# Design review: a minibinder against translation initiation factor IF-3

The target is translation initiation factor IF-3.

Target sequence: MQKRNKYVSAKKKEKKPRINEEITSPRVRLVTEEDSEEMSIGEALAKAKEEEMDLIEISPNAKPPIVKITDFGRFMYAQKKKEQKQKAHNKQTEVKMLRFSFRTEKGDLDRIVSRAKEFLEERHLVKLVVRLRGREMTNKDYAKQKLMGLVEDLKEVSDVEQEVKPQGNQFTVIVRPKRGEKG

Starting binder: SAEIARLRGQIRGARGEMRGDGREQQRLIEKSEREVEQLDSGEISVEESERLAAVDYAMFMFHFYLLAPATEEFVRLLPALRAAEAAERAQ

The two are predicted to dock like this:
């Protein structure tokens, strides 16, 4: 007997990434879309400042740590304007991933929908993923249809955050909790 | 050679993932800024603004953390490709 459905959680939600001077390593690896280059933290910070952006540590456990230049400050400024006050550390919103296959049957799909509803009720986002293998790649429309069926089953409790899109040998969609009832 | 072709394919895949997550982060920045405008104009309430902020943050951090494995793979593969290309030129 083989299990074909697996729940995959986007577990790593934790602490804010270290940015700029919070990065403690004296040497880092700065990565762009084209290249990677090991340099001193001073050199990396200067590059970020020259672009009027921020240096963010995306892989702190790499040796040396991997960093990227991004407009994080612009994002955080907008976040602050949308938020009223600092809140307790409990209940952080996460993206939970639920994955199924081309051959996943209705009973298991219903279980996935139920699990997705639980995550949405807890105010998490849900990423639904269907993976195709081998000859299944010739029947992409069927896979998309299964994925859209799950989205339809969730329409009363969710809105689409990211439309269905291909990604390698899979199709993905992200839904967010609907604006809830009062309180 | 077959090895070089394989490495180029793997790097293309890793690079594609990095670009995709980067584009999503840029989209989220712009989305978040539009939501500030909607809050300021009254199109959305303070409560909805806070909810959207939570969603935007979760999505931004999600793509941020997805960047790590794709980027680590790119960092691993690029020198391997360059070494293989250099070895082939030496022949």
């Amino acid at each position: 007997m083989q299990k074909r459905n697996k729940y995959v959680s986007a577990k790593k939600k934790e602490k804010k990434p270290r940015i700029n001077e919070e990065i403690t390593s004296p040497r880092v690896r700065l990565v762009t879309e084209e290249d990677s280059e090991e340099m001193s933290i001073g050199e990396a910070l200067a590059k970020a400042k020259e672009e009027e952006m921020d240096l963010i540590e995306i892989s702190p456990n790499a040796k040396p740590p991997i960093v990227k230049i991004t407009d994080f400050g612009r994002f955080m400024y907008a976040q602050k304007k949308k938020e009223q006050k600092q809140k307790a550390h409990n209940k952080q919103t996460e993206v939970k991933m639920l994955r199924f296959s081309f051959r996943t049957e209705k009973g298991d799909l219903d279980r996935i929908v139920s699990r997705a509803k639980e995550f949405l009720e807890e105010r998490h986002l849900v990423k639904l993923v269907v993976r195709l293998r081998g000859r299944e790649m010739t029947n992409k429309d069927y896979a998309k249809q299964k994925l859209m069926g799950l989205v339809e089953d969730l329409k009363e409790v969710s809105d689409v955050e990211q439309e269905v899109k291909p990604q390698g040998n899979q199709f993905t969609v992200i839904v967010r909790p609907k604006r809830g009832e009062k309180g | 050679s077959a090895e070089i072709a394989r490495l180029r394919g793997q790097i293309r895949g890793a690079r594609g993932e990095m670009r995709g997550d980067g584009r999503e982060q840029q989209r989220l920045i712009e989305k978040s800024e539009r939501e500030v405008e909607q809050l300021d104009s009254g199109e959305i309430s303070v409560e909805e603004s806070e909810r959207l902020a939570a969603v935007d943050y979760a999505m931004f951090m999600f793509h941020f953390y997805l960047l790590a494995p794709a980027t680590e793979e790119f960092v691993r593969l690029l020198p391997a490709l360059r070494a293989a290309e250099a070895a082939e030129r030496a022949q």

All structures and binding outcomes here are computational predictions, not measurements.

## The Phe75 patch and the strands around Ile58

The first mutant, I29F, changes an isoleucine on the binder's first helix that rests against the target's Asp71, Arg74 and Phe75. Per the model, the swap probably leaves recognition of the target intact. The new ring keeps Asp71 and Phe75 but lets go of Arg74, and gains and losses elsewhere may cancel out. The starting design remains the template, the best design so far, on which each mutant is built.

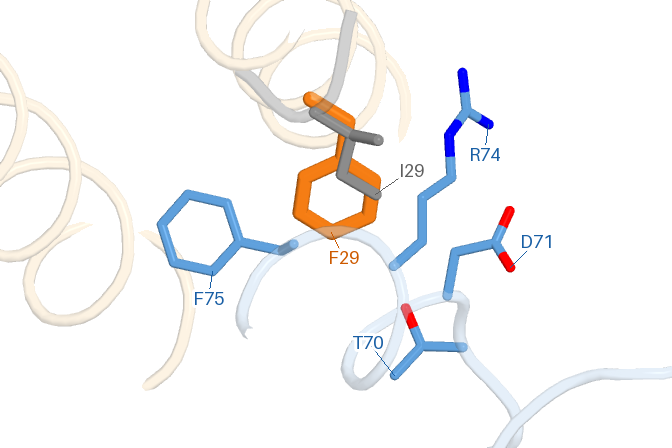
I29F beside the target's Asp71, Arg74 and Phe75, with the old side chain in gray, the new one in orange and target residues in blue. The close-ups each come from a single predicted structure, whose polar contacts are dashed; a bond that most other predictions lack is treated as absent in the text.

R82E reverses the charge of an arginine, late in the binder's second helix, that forms a salt bridge with the target's Asp35. The swap appears inconsequential for predicted binding. Glu82 finds no lasting partner, which suggests that the bridge contributes little, as is common for exposed ion pairs. The template keeps Arg82.

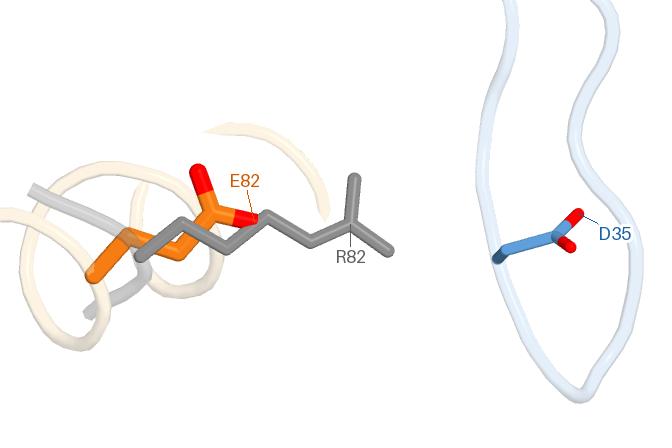
R82E beside the target's Asp35.

E72L replaces a second-helix glutamate that lies against the target's Ser59 and hydrogen-bonds to it. The computed verdict is an impaired binder, and the swap is dropped. Leu72 touches the target's Ile66 instead, and the binder's Arg15 loses its hydrogen bond to the backbone of target Glu34. The hydrophobic contact apparently does not repay the polar ones given up.

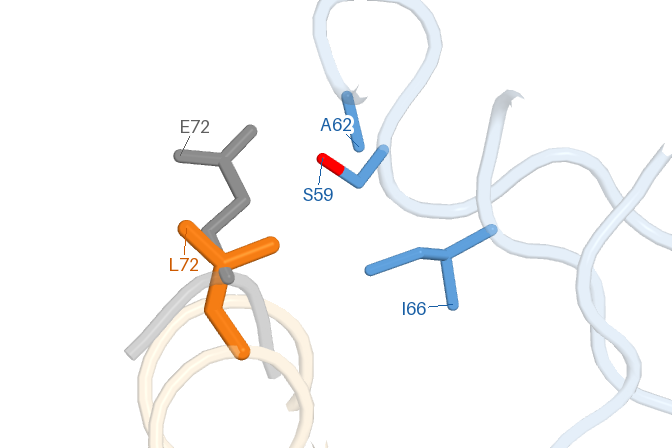
E72L with the target's Ser59, Ala62 and Ile66.

A68V enlarges a second-helix alanine that only grazes the target's Ile58 and Ser59. Per the model, it probably enhances recognition of the target. Val68 now sits against Ile58, and no other contact changes, so the likely reason is that its extra methyl groups fill a small gap beside a hydrophobic side chain. This mutant becomes the template.

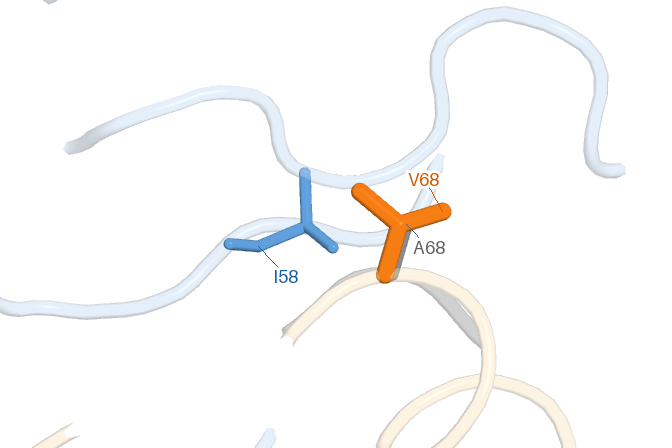
A68V beside the target's Ile58, with the old binder laid onto the new pose.

## The helix around Lys82 and the flanking loops

A53N+T71Y+E73R alters the second helix. In the template, Ala53 touches the target's Lys82 and hydrogen-bonds through its backbone to Gln79, Thr71 lies on the target's Val31 and Ile58, and Glu73 has no stable partner. The combination appears detrimental to predicted binding and is set aside. Asn53 adds a hydrogen bond to target Lys82, Tyr71 adds one to target Lys68, and Arg73 stays free, but the binder's Val68 loses its hold on Ile58. The bulky tyrosine may prop that patch open, though no single swap can be blamed.

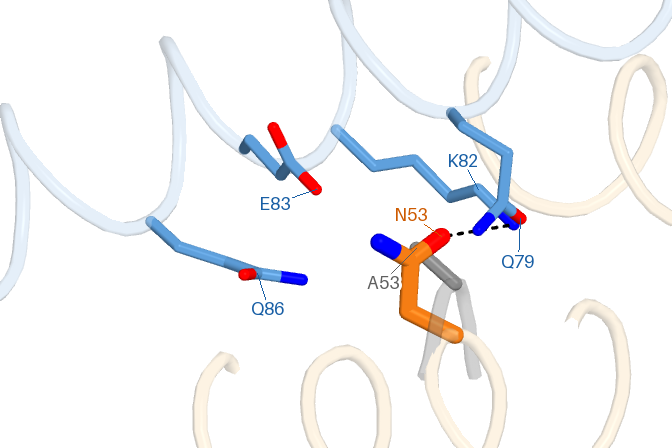
A53N with the target's Gln79, Lys82, Glu83 and Gln86.

E50L removes the charge from a second-helix glutamate that leans on the target's Gln86. The modelled verdict is a weaker binder, so the template keeps Glu50. Leu50 touches the same glutamine, and the contacts do not explain the loss. A polar side chain may simply suit these polar surroundings better.

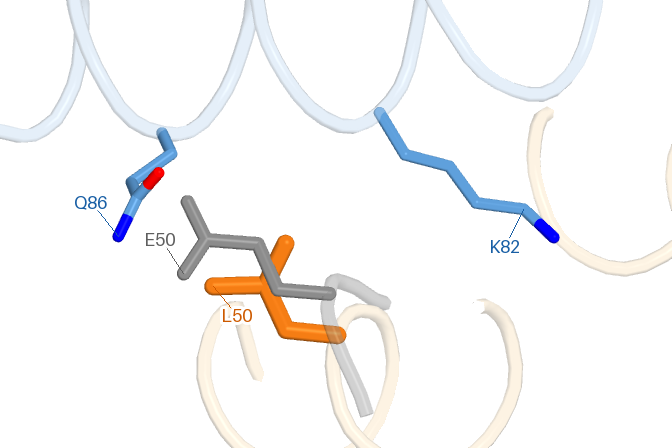
E50L with the target's Lys82 and Gln86.

E17L+R19V+F60I spans both binder helices. Glu17 makes no consistent contact, Arg19 forms salt bridges with the target's Glu33 and Glu34, and Phe60 nestles against the target's Phe72 and Phe75. Per the model, these swaps probably impair recognition severely, and none is kept. The mutant cannot be placed reliably on the target, so there are no new contacts to read. Losing the charge pairing, the aromatic packing or both is a plausible cause.

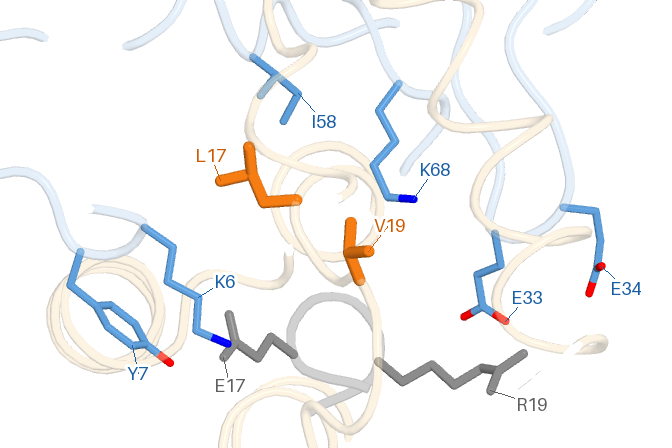
R19V and E17L, with the mutant laid onto the template's pose, shown with target residues including Lys6, Tyr7, Glu33 and Glu34.

V46P+R51E+P69Q changes second-helix residues that have no steady hold on the target in the template. The set appears to make little difference to predicted binding. Glu51 forms a salt bridge with the target's Arg123, touches Arg179 and hydrogen-bonds to the backbone of Gly180, while Pro46 and Gln69 remain unengaged. The binder's Met61 slips off target Pro17, which may offset those gains. The template is unchanged.

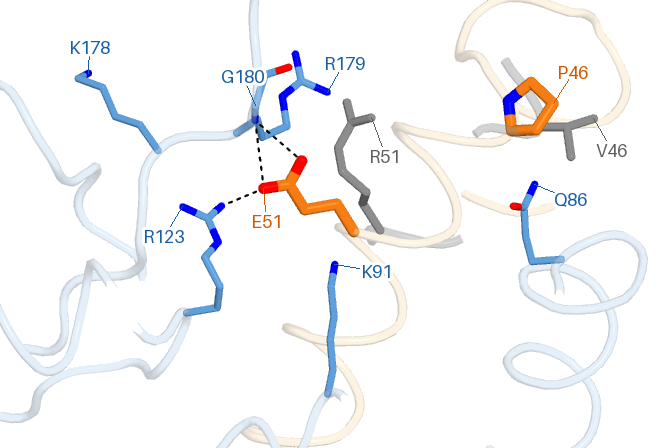
R51E and V46P, with the old binder laid onto the new pose, shown with target residues including Gln86, Arg123, Arg179 and Gly180.

V36Q+F64Y+F74Y adds polar groups at hydrophobic binder positions. Val36 lies on the target's Ala78, Lys81 and Lys82, Phe64 on its Pro17, Ile56 and Ile58, and Phe74 on its Val31, Glu34 and Asp35. The predicted verdict is a greatly impaired binder, and the template stands. Both tyrosines hydrogen-bond to the target's backbone, Tyr64 at Glu57 and Ile58, and Tyr74 at Glu34 and Asp35. Gln36, however, hardly reaches Lys82, and the binder's Ser32 and Glu33 lose their polar links to the target's Gln79, Lys82 and Arg74. A loosened first helix or the cost of burying hydroxyl groups could be responsible.

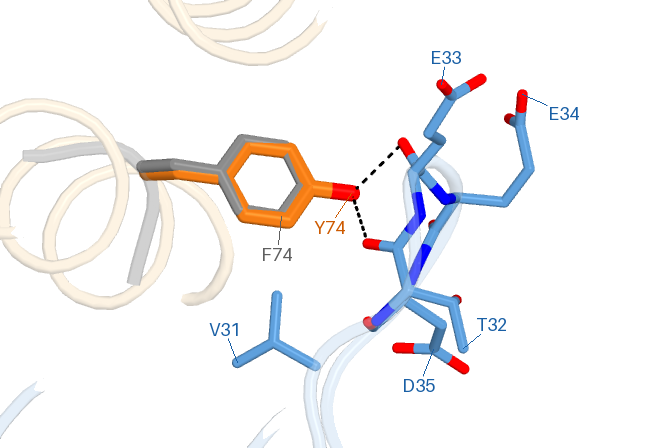
F74Y beside the target's Val31 to Asp35, with the old binder laid onto the new pose.

E35D+L39W+A53H changes binder residues that all meet the target's Lys82, Glu35 through a salt bridge and Leu39 and Ala53 through packing. Per the model, the mutant probably recognizes the target less well, and it is not carried forward. Trp39 spreads over the target's Lys82, Lys85 and Gln86, but the shorter Asp35 loses contact and His53 touches only Gln79. The binder's Ser32 and Asp56 also lose their bonds to Lys82, so the loss probably reflects a disrupted polar network around that lysine.

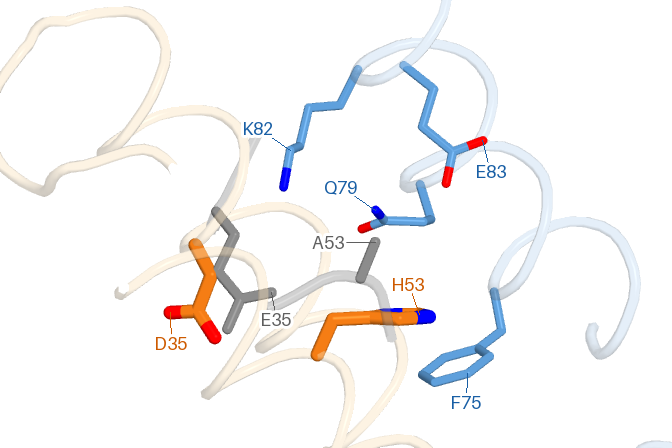
A53H and E35D with the target's Phe75, Gln79, Lys82 and Glu83.

V36S+E50Q+A58R replaces the binder's Val36, which rests on target Ala78, Lys81 and Lys82, along with Glu50, which touches target Gln86, and the unengaged Ala58. Together the swaps appear neutral for predicted binding, and the template stays. Ser36 hydrogen-bonds to the backbone of Ala78, Gln50 remains on Gln86 and Arg58 finds no partner. The binder's Asp40 also gains a salt bridge to target Lys81, so new polar contacts may make up for the valine's packing.

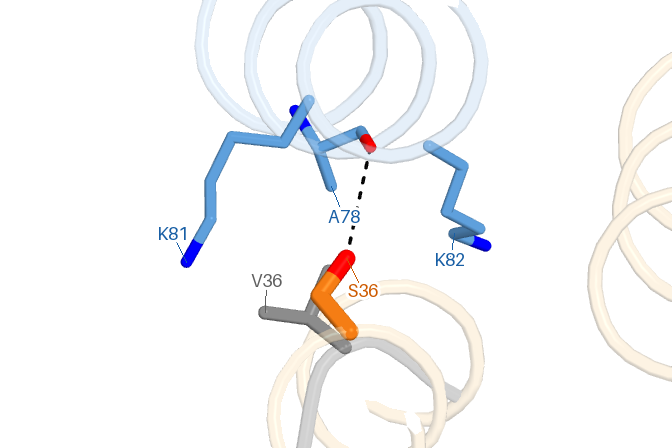
V36S with the target's Ala78, Lys81 and Lys82.

## From Arg123 and Lys127 to the Pro17 loop and Phe75

E47I swaps a second-helix glutamate that just brushes the target's Arg179. The computed verdict is an equivalent binder. Ile47 makes no lasting contact, and although the binder's Leu67 now reaches target Ile58, position 47 seems too peripheral in this pose to matter much. The template keeps Glu47.

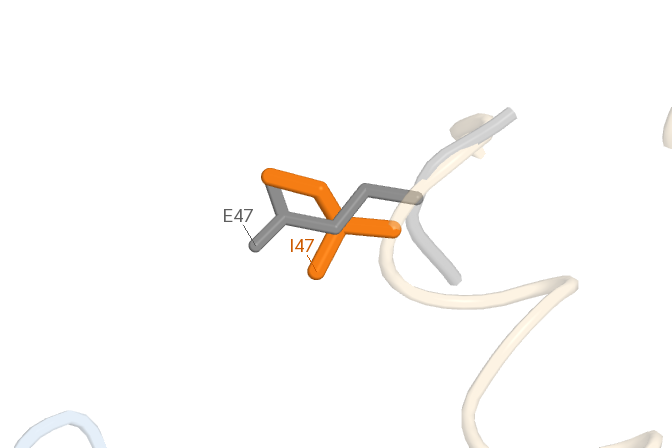
E47I, with the old binder laid onto the new pose and no target residue near enough to be drawn.

A58E+F64H+P79F also lies on the second helix. Ala58 and Pro79 have no regular partners, while Phe64 sits on the target's Pro17, Ile56 and Ile58. Per the model, the combination probably enhances recognition, and it becomes the template. Glu58 forms a salt bridge with target Lys127 and touches Ile174, His64 keeps Pro17 and Ile58, and Phe79 lies against target Arg29. The new ion pair and ring contact may both help, as may removing a proline from a helix, but their shares cannot be separated. The gain comes even though the binder's Arg82 now approaches the like charge of Arg29.

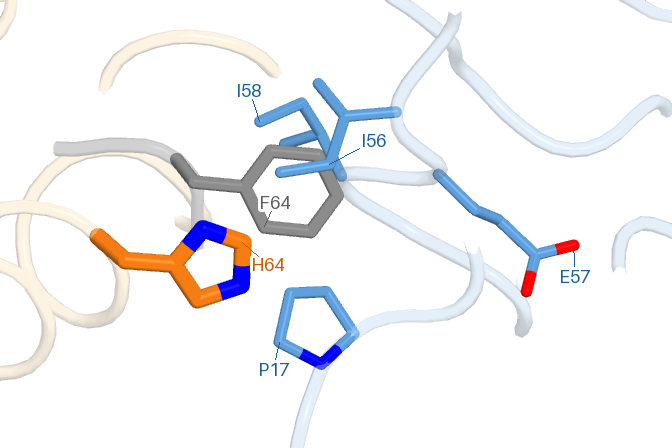
F64H with the target's Pro17, Ile56, Glu57 and Ile58.

G22A+D40E+Y65R involves both helices. In the new template, Gly22 has no steady contact, Asp40 pairs with the target's Lys85, and Tyr65 lies on the target's Glu14 while hydrogen-bonding to the backbone of Lys15. The set appears highly detrimental to predicted binding and is discarded. No trustworthy bound arrangement emerges, so the cause is uncertain. Arginine may be repelled by the target's lysine-rich loop, or the binder may need a backbone shape at position 22 that favors glycine.

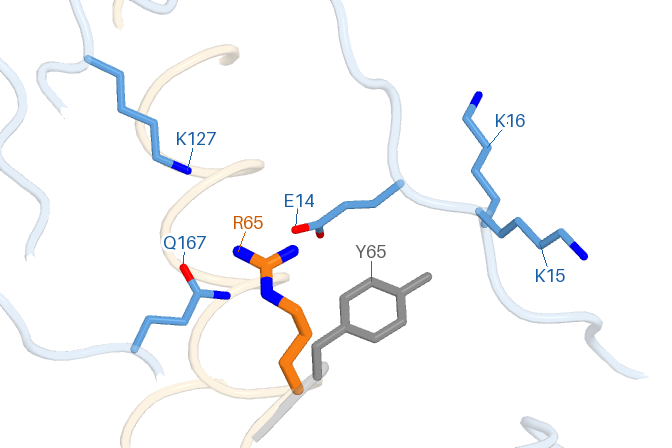
Y65R, with the mutant laid onto the template's pose, shown with the target's Glu14, Lys15, Lys16, Lys127 and Gln167.

I29W+Y57V+F79K replaces the binder's Ile29, which touches target Asp71, Arg74 and Phe75; Tyr57, which skims target Lys16, Phe75, Met76 and Gln79; and Phe79, which rests on target Arg29. The predicted verdict is an impaired binder, and the swaps are not kept. Trp29 gives up Asp71, Val57 settles on Phe75 and Gln79, and Lys79 puts a positive charge beside Arg29. The binder also loses the hydrogen bond from Ala53 to target Gln79 and the contact of Met61 with target Pro17. Charge repulsion is a reasonable suspect, though the other swaps may contribute.

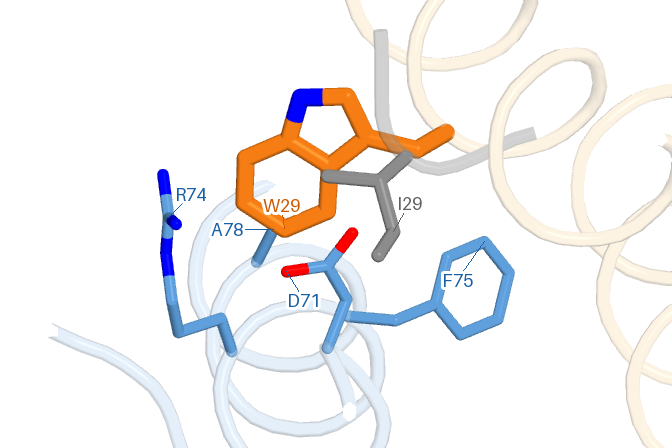
I29W with the target's Asp71, Arg74, Phe75 and Ala78.

## The whole interface

The best design carries A58E+F64H+A68V+P79F. It is predicted to bind far better than the starting design, and its interface is modelled with confidence.

Final binder: SAEIARLRGQIRGARGEMRGDGREQQRLIEKSEREVEQLDSGEISVEESERLAAVDYEMFMFHHYLLVPATEEFVRLLFALRAAEAAERAQ

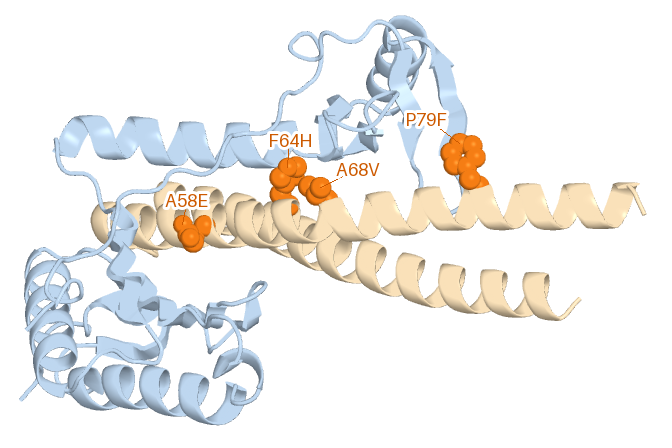
The final complex, with the target in pale blue, the binder in pale orange and the side chains that differ from the start as orange spheres.

The predictions favor close packing over the target's Pro17, Val31 and Ile58, supplied by the binder's His64, Val68, Thr71 and Phe74. Valine at 68 is the only gain traced to a single swap. Nearby, binder position 72 prefers a glutamate that can hydrogen-bond to target Ser59 over a leucine. Along the target's helix, the favored design covers Phe75 with the hydrophobic Ile29 and Phe60, and surrounds Lys82 with the polar Ser32, Glu35 and Asp56. It keeps binder position 53 small and position 50 polar.

With less certainty, because they were changed only in groups, the predictions favor an acid at binder position 58 for target Lys127, an aromatic ring at 79 for target Arg29, arginine at 19 for target Glu33, and tyrosine at 65 for the loop around target Lys15.

They argue against leucine at binder positions 50 and 72 and, more tentatively, against larger residues at 53 or 71, tyrosines at 64 and 74, and positive charge at 65 or 79. Above all, they favor additions that leave the packing on Ile58 and the network around Lys82 in place, since new hydrogen bonds do not rescue the mutants that disturb those parts of the target.